User: The target is a DUF86 domain-containing protein from Sphingobium: MRIADRDANRLELILQLIADIERRLATMTIEMFLADRDERDLTAYRLATIGEETRQLSDALKNRHDLPWIQIYGMRNVVFHDYVSVDPDLIWGVAKSRLAALEAMCRAELDQHPS

The starting minibinder is: MEAELRRQIAQLYRDAAQVYDPEDREILFRKVRGAERRVDAGEVTDELARRVLSHLVTFGWLGPDTAAERALRQ

The two are predicted to dock like this:
Amino acid sequence: MRIADRDANRLELILQLIADIERRLATMTIEMFLADRDERDLTAYRLATIGEETRQLSDALKNRHDLPWIQIYGMRNVVFHDYVSVDPDLIWGVAKSRLAALEAMCRAELDQHPS
Amino acid sequence: MEAELRRQIAQLYRDAAQVYDPEDREILFRKVRGAERRVDAGEVTDELARRVLSHLVTFGWLGPDTAAERALRQ
């Protein structure tokens, strides 16, 4: 499988994970989110999966975009290895305010590689 | 461990200062001040170290206002 094809597959998965987070949180307040352990755990898991998929994107792709790549990948590690140390209000903040830029990147790259 | 924690706390202050929304920025400053008070009180534990590492990830994702993020607000 070509590098561009593997990147495209990962970008589509990242977009689906972003959409899933946005769907779940669209009708929630931060107060509802903080009170709901299942939603906190689900959102953290999805962010961690986004981090792992992002890590595996090609360097050429990542070099075209100004995103905090190290921290995006680092989410996987802190969720899987130190989850009790991750503040849920910061999970909410990332999910509500930082995924739009990642989504825009994914769509821009996929528009250059339609399939 | 304490010297490394203090370096990381200094980085968290810098990351928090980059956060655009003033309410979010104050929340982050409170978390950093809390960690700093624990170190000042002699609480240099693995639990605190893991919490500070977690903050480095989340603050770093929340902090920078990238060109892409500015463009989305236009």

How does it sit?

Advisor: Binder helix 3 lies along the target, with V57 and W61 against a hydrophobic patch around target M75, and T58, F59 and L62 around target L90. Helices 2 and 4 add flanking contacts. Every structure and every effect on binding here is a computed estimate, not a measurement.

User: Binder S54 touches target S85 and V86, hydrogen-bonding to the S85 backbone, while A68 grazes target A101. How does S54W/A68M affect recognition?

Advisor: Predicted recognition suffers greatly, and no reliable pose emerges. Tryptophan may be too bulky for serine's niche, though A68M could contribute.

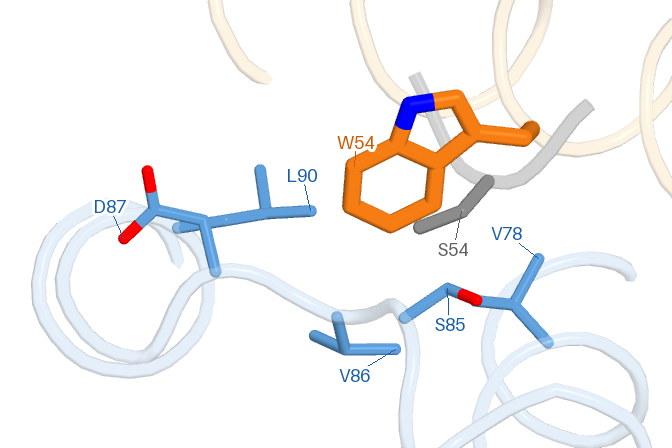
S54W near target S85 and V86, with the old side chain gray, the new one orange and target residues blue. Dashes in these pictures mark polar contacts in a single prediction; the text counts only contacts that most of the models share.

User: Binder L28 rests on target L90. Up, down or flat for L28D/A68S?

Advisor: Predicted binding is far down, with no dependable placement. Aspartate probably makes a poor neighbour for leucine, but its effect is not isolated.

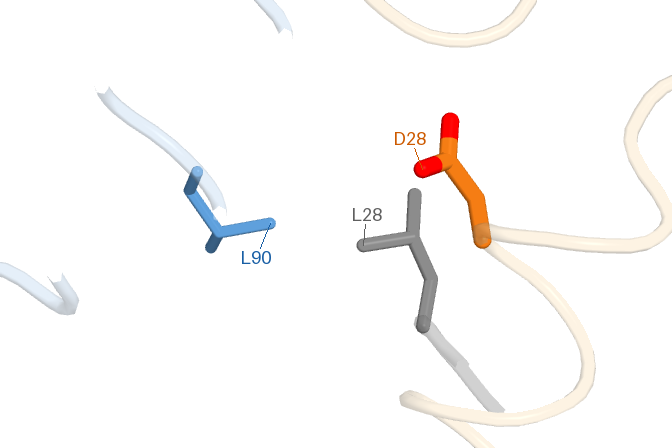
L28D beside target L90, overlaid on the starting pose.

User: Binder E69 touches target A101 and forms a salt bridge with target R98. Is L28Q/E69L stronger, weaker or unchanged?

Advisor: Much weaker in the prediction, and its position is uncertain. Removing both a charge pair and a hydrophobic side chain may explain it.

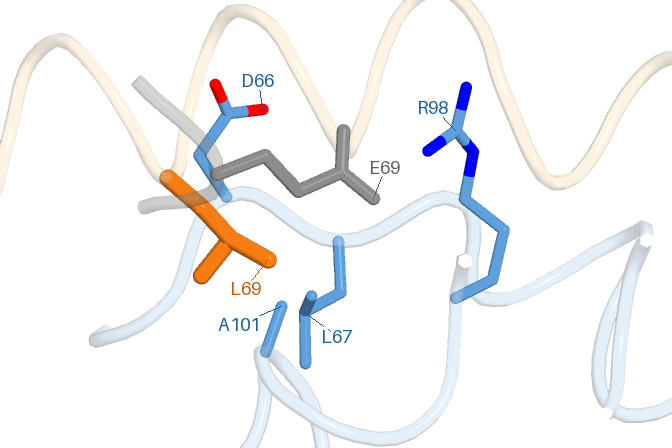
E69L near target R98 and A101, overlaid on the starting pose.

User: Binder L62 lies against target L90, G93 and V94, and its backbone hydrogen-bonds to target R98. What does L62A do to recognition?

Advisor: Modelled recognition falls sharply, leaving no trustworthy pose. This replacement comes alone, suggesting that alanine is too short to cover that surface.

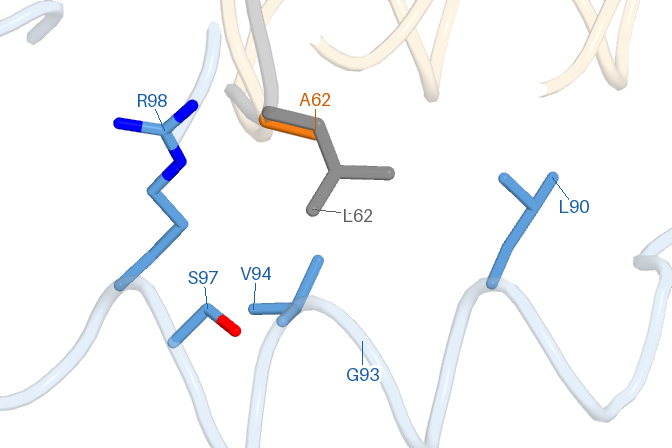
L62A near target L90, G93 and V94.

User: Binder E47 brushes target S85, and R50 pairs with target D82. Which way does E47S/R50W move binding?

Advisor: Far down, by computation, with the docking unresolved. Tryptophan cannot supply arginine's salt bridge, a plausible part of the cost.

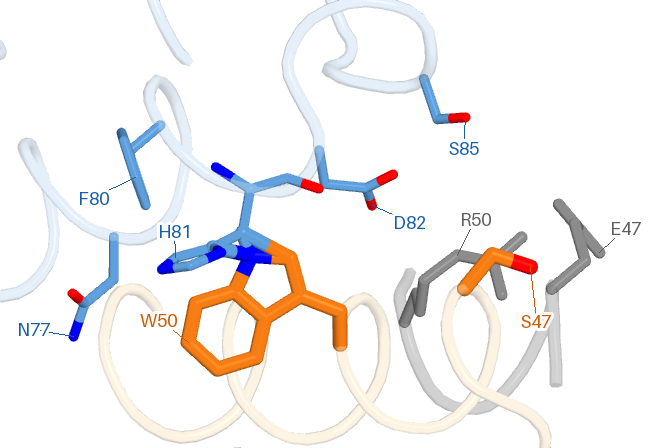
E47S/R50W near target D82 and S85.

User: Binder L56 just reaches target Q71, and T58 contacts target L90. How would you classify L56M/T58S?

Advisor: As a weaker predicted binder, without a settled pose. Threonine's methyl group may help cover the leucine, although the two replacements cannot be separated.

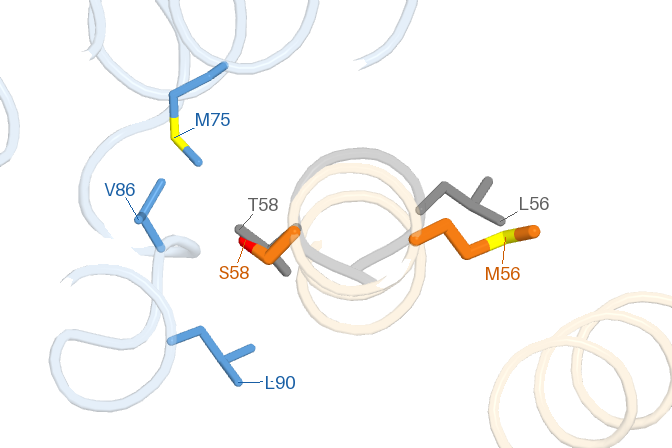
L56M/T58S with target M75, V86 and L90.

User: Binder G63 skims target R98. How is recognition with S54A/G63Q?

Advisor: It is predicted to suffer badly, and no clear arrangement appears. Alanine lacks the hydroxyl that bonds to target S85, and glutamine might crowd glycine's spot.

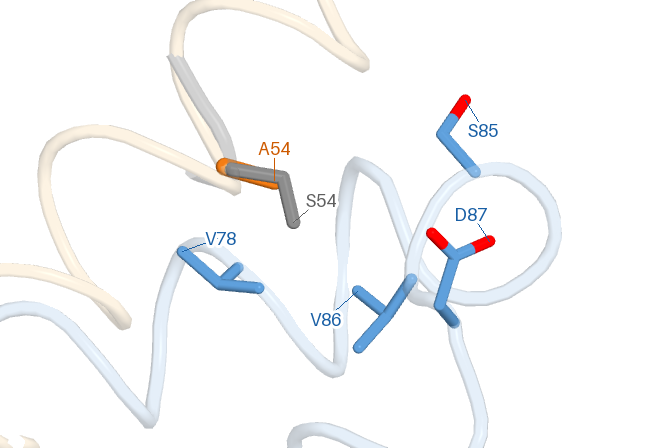
S54A near target S85 and V86.

User: Binder K31 touches target L90 and forms salt bridges with target D87 and D89. Up, down or flat for K31Y/E47N?

Advisor: Steeply down in the model, with no reliable contacts to inspect. Neutral tyrosine probably suits those acids less than lysine does, though E47N may matter too.

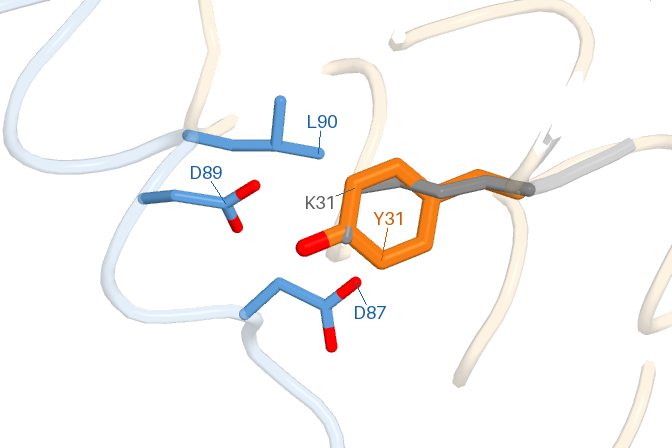
K31Y near target D87, D89 and L90, overlaid on the starting pose.

User: Binder W61 nestles among target P68, I72, M75, V94 and R98, its backbone bonding to the last. Where does W61D/L62N belong?

Advisor: Among the much weaker predicted binders, with its placement unclear. Two small polar residues presumably cannot cover this largely hydrophobic surface.

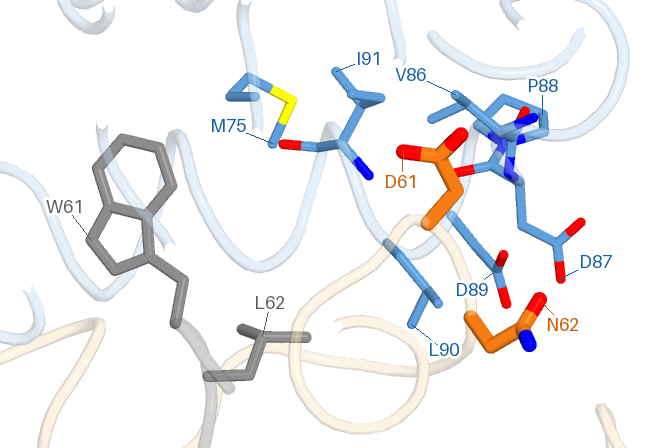
W61D/L62N overlaid on the starting pose, with target M75, V86 and L90.

User: Binder H55 lightly touches target D87 and L90. How does H55V/E69D affect recognition?

Advisor: Computed recognition drops heavily, and the pose is uncertain. Aspartate keeps the charge but may fall short of target R98. The valine could also be responsible.

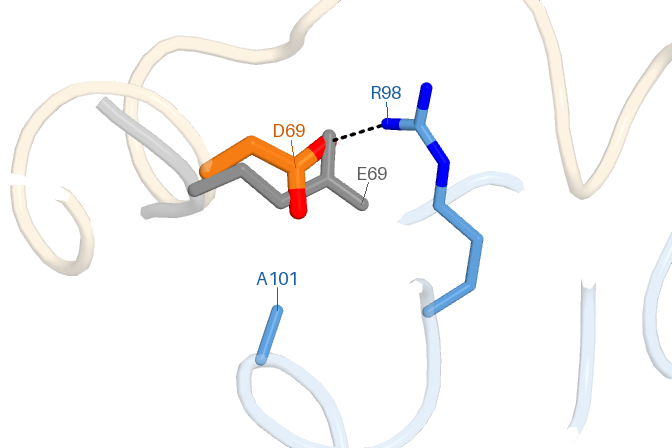
E69D near target R98 and A101.

User: Binder L53 grazes target V78. Does L53K/H55D send binding up or down, or leave it flat?

Advisor: Down, as modelled, so the starting design remains the current lead. K53 finds no lasting partner, and D55 only brushes target D87 and L90. Binder W61 gains target L47, while L28 loses its packing against target L90. Repulsion between D55 and target D87 may contribute.

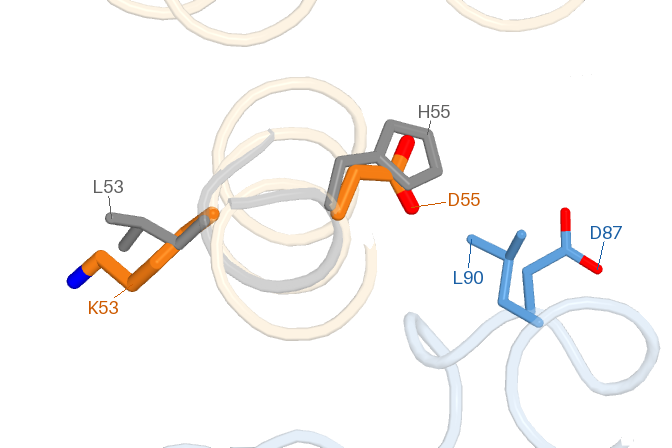
L53K/H55D with target D87 and L90.

User: Binder loop residue D21 has no regular target contact, and R51 pairs with target D87. Is D21E/R51K stronger, weaker or unchanged?

Advisor: Predicted stronger, and it becomes the current lead. K51 keeps the salt bridge and adds a hydrogen bond to the backbone of target S85. E21 still lacks a partner, and L28 loosens from target L90. The added bond may help, but neither replacement is tested alone.

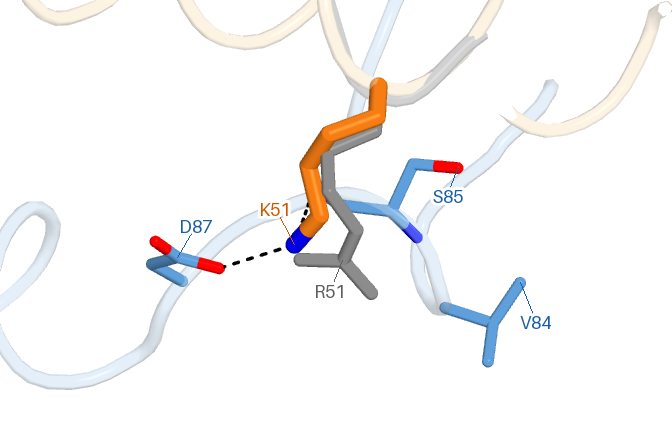
R51K near target V84, S85 and D87.

User: Binder F59 leans on target L90, and loop residue P64 skims target R98. What happens to recognition when this lead takes F59I/P64A?

Advisor: It is expected to suffer greatly, with no convincing pose. Losing proline might loosen the loop, or isoleucine might fit poorly. This candidate cannot distinguish the two.

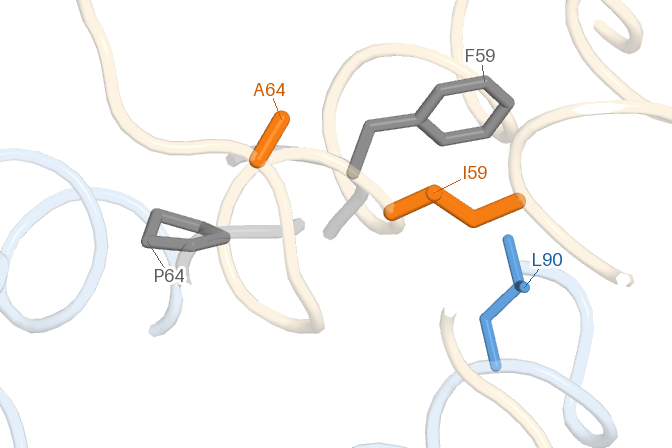
F59I/P64A with target L90.

User: Binder D24, in helix 2, makes no lasting target contact. Up, down or flat for D24Y/F59I?

Advisor: Predicted binding is up, making this the current lead. Y24 lies against target G93 and hydrogen-bonds to its backbone, while I59 retains target L90. Binder E21 takes over from E69 in the salt bridge to target R98, and L62 trades packing against target L90 for R98. Glycine probably leaves room for the tyrosine ring. Since F59I is tolerated here, suspicion for the previous loss shifts toward P64A.

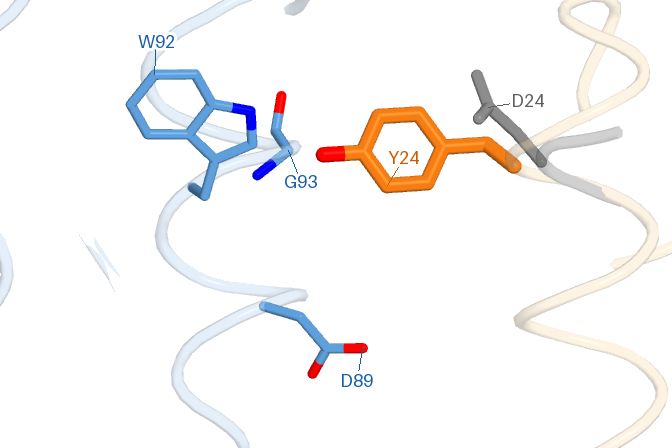
D24Y near target D89, W92 and G93.

User: Back at binder S54, which bonds to the backbone of target S85, which category does S54Q fall into?

Advisor: A much weaker binder, by prediction. Q54 touches target V78 and V86 and hydrogen-bonds to target D82 and S85, and binder E69 regains its salt bridge. However, R50 loses packing against target D82, and K51 against target S85. The longer side chain seems to make contacts at its neighbours' expense.

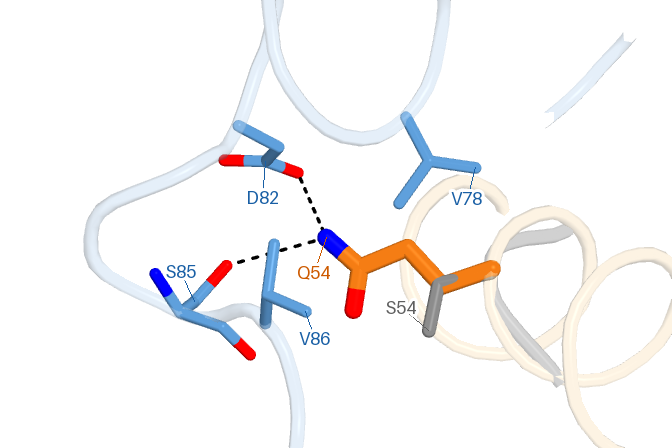
S54Q among target V78, D82, S85 and V86.

User: In the current lead, L28 only grazes target L90. How does L28A affect recognition?

Advisor: Predicted recognition improves, and this candidate becomes the current lead. A28 still just brushes target L90, but binder Y24 gains target W92 and S97, and I27 gains target D89. S54 loses its packing against target V86. A smaller side chain may let helix 2 settle closer. The earlier aspartate and glutamine are larger and polar, and come with other replacements on a different background.

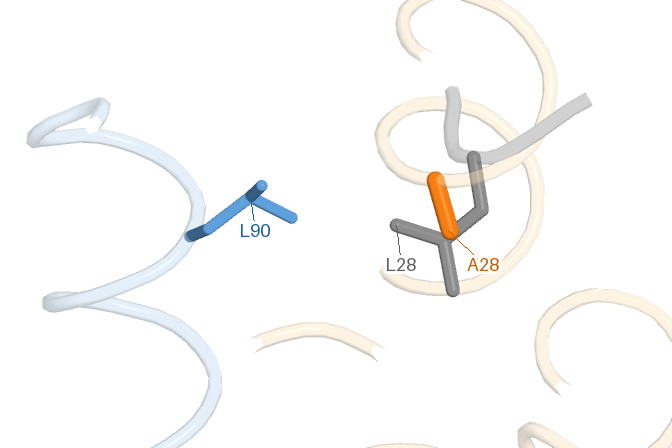
L28A beside target L90.

User: Which design ranks best overall?

Advisor: The one carrying D21E/D24Y/L28A/R51K/F59I, which ranks far above the start and has a confidently predicted interface: MEAELRRQIAQLYRDAAQVYEPEYREIAFRKVRGAERRVDAGEVTDELARKVLSHLVTIGWLGPDTAAERALRQ

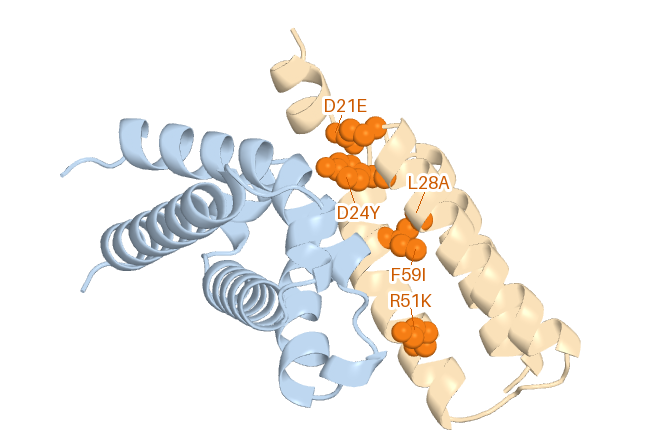
The final complex, with the target pale blue, the binder pale orange and side chains differing from the start as orange spheres.

User: What does this target want from a binder?

Advisor: The predictions favor a hydrophobic centre on binder helix 3: V57 and a large aromatic W61 around target M75, T58 and I59 against target L90, and a full-sized leucine at 62 over target G93 and V94. Around it, they favor complementary charges, with binder K31, R50 and K51 facing the target's acidic D82, D87 and D89, and binder E21 and E69 facing target R98. Binder position 54 suits a small hydrogen-bonding serine, and helix 2 does best with tyrosine at 24 and alanine at 28.

The clearest things to avoid are enlarging binder S54 and trimming L62, since single replacements show both. Paired replacements also argue, less firmly, against making the centre polar, removing salt bridges or replacing binder P64.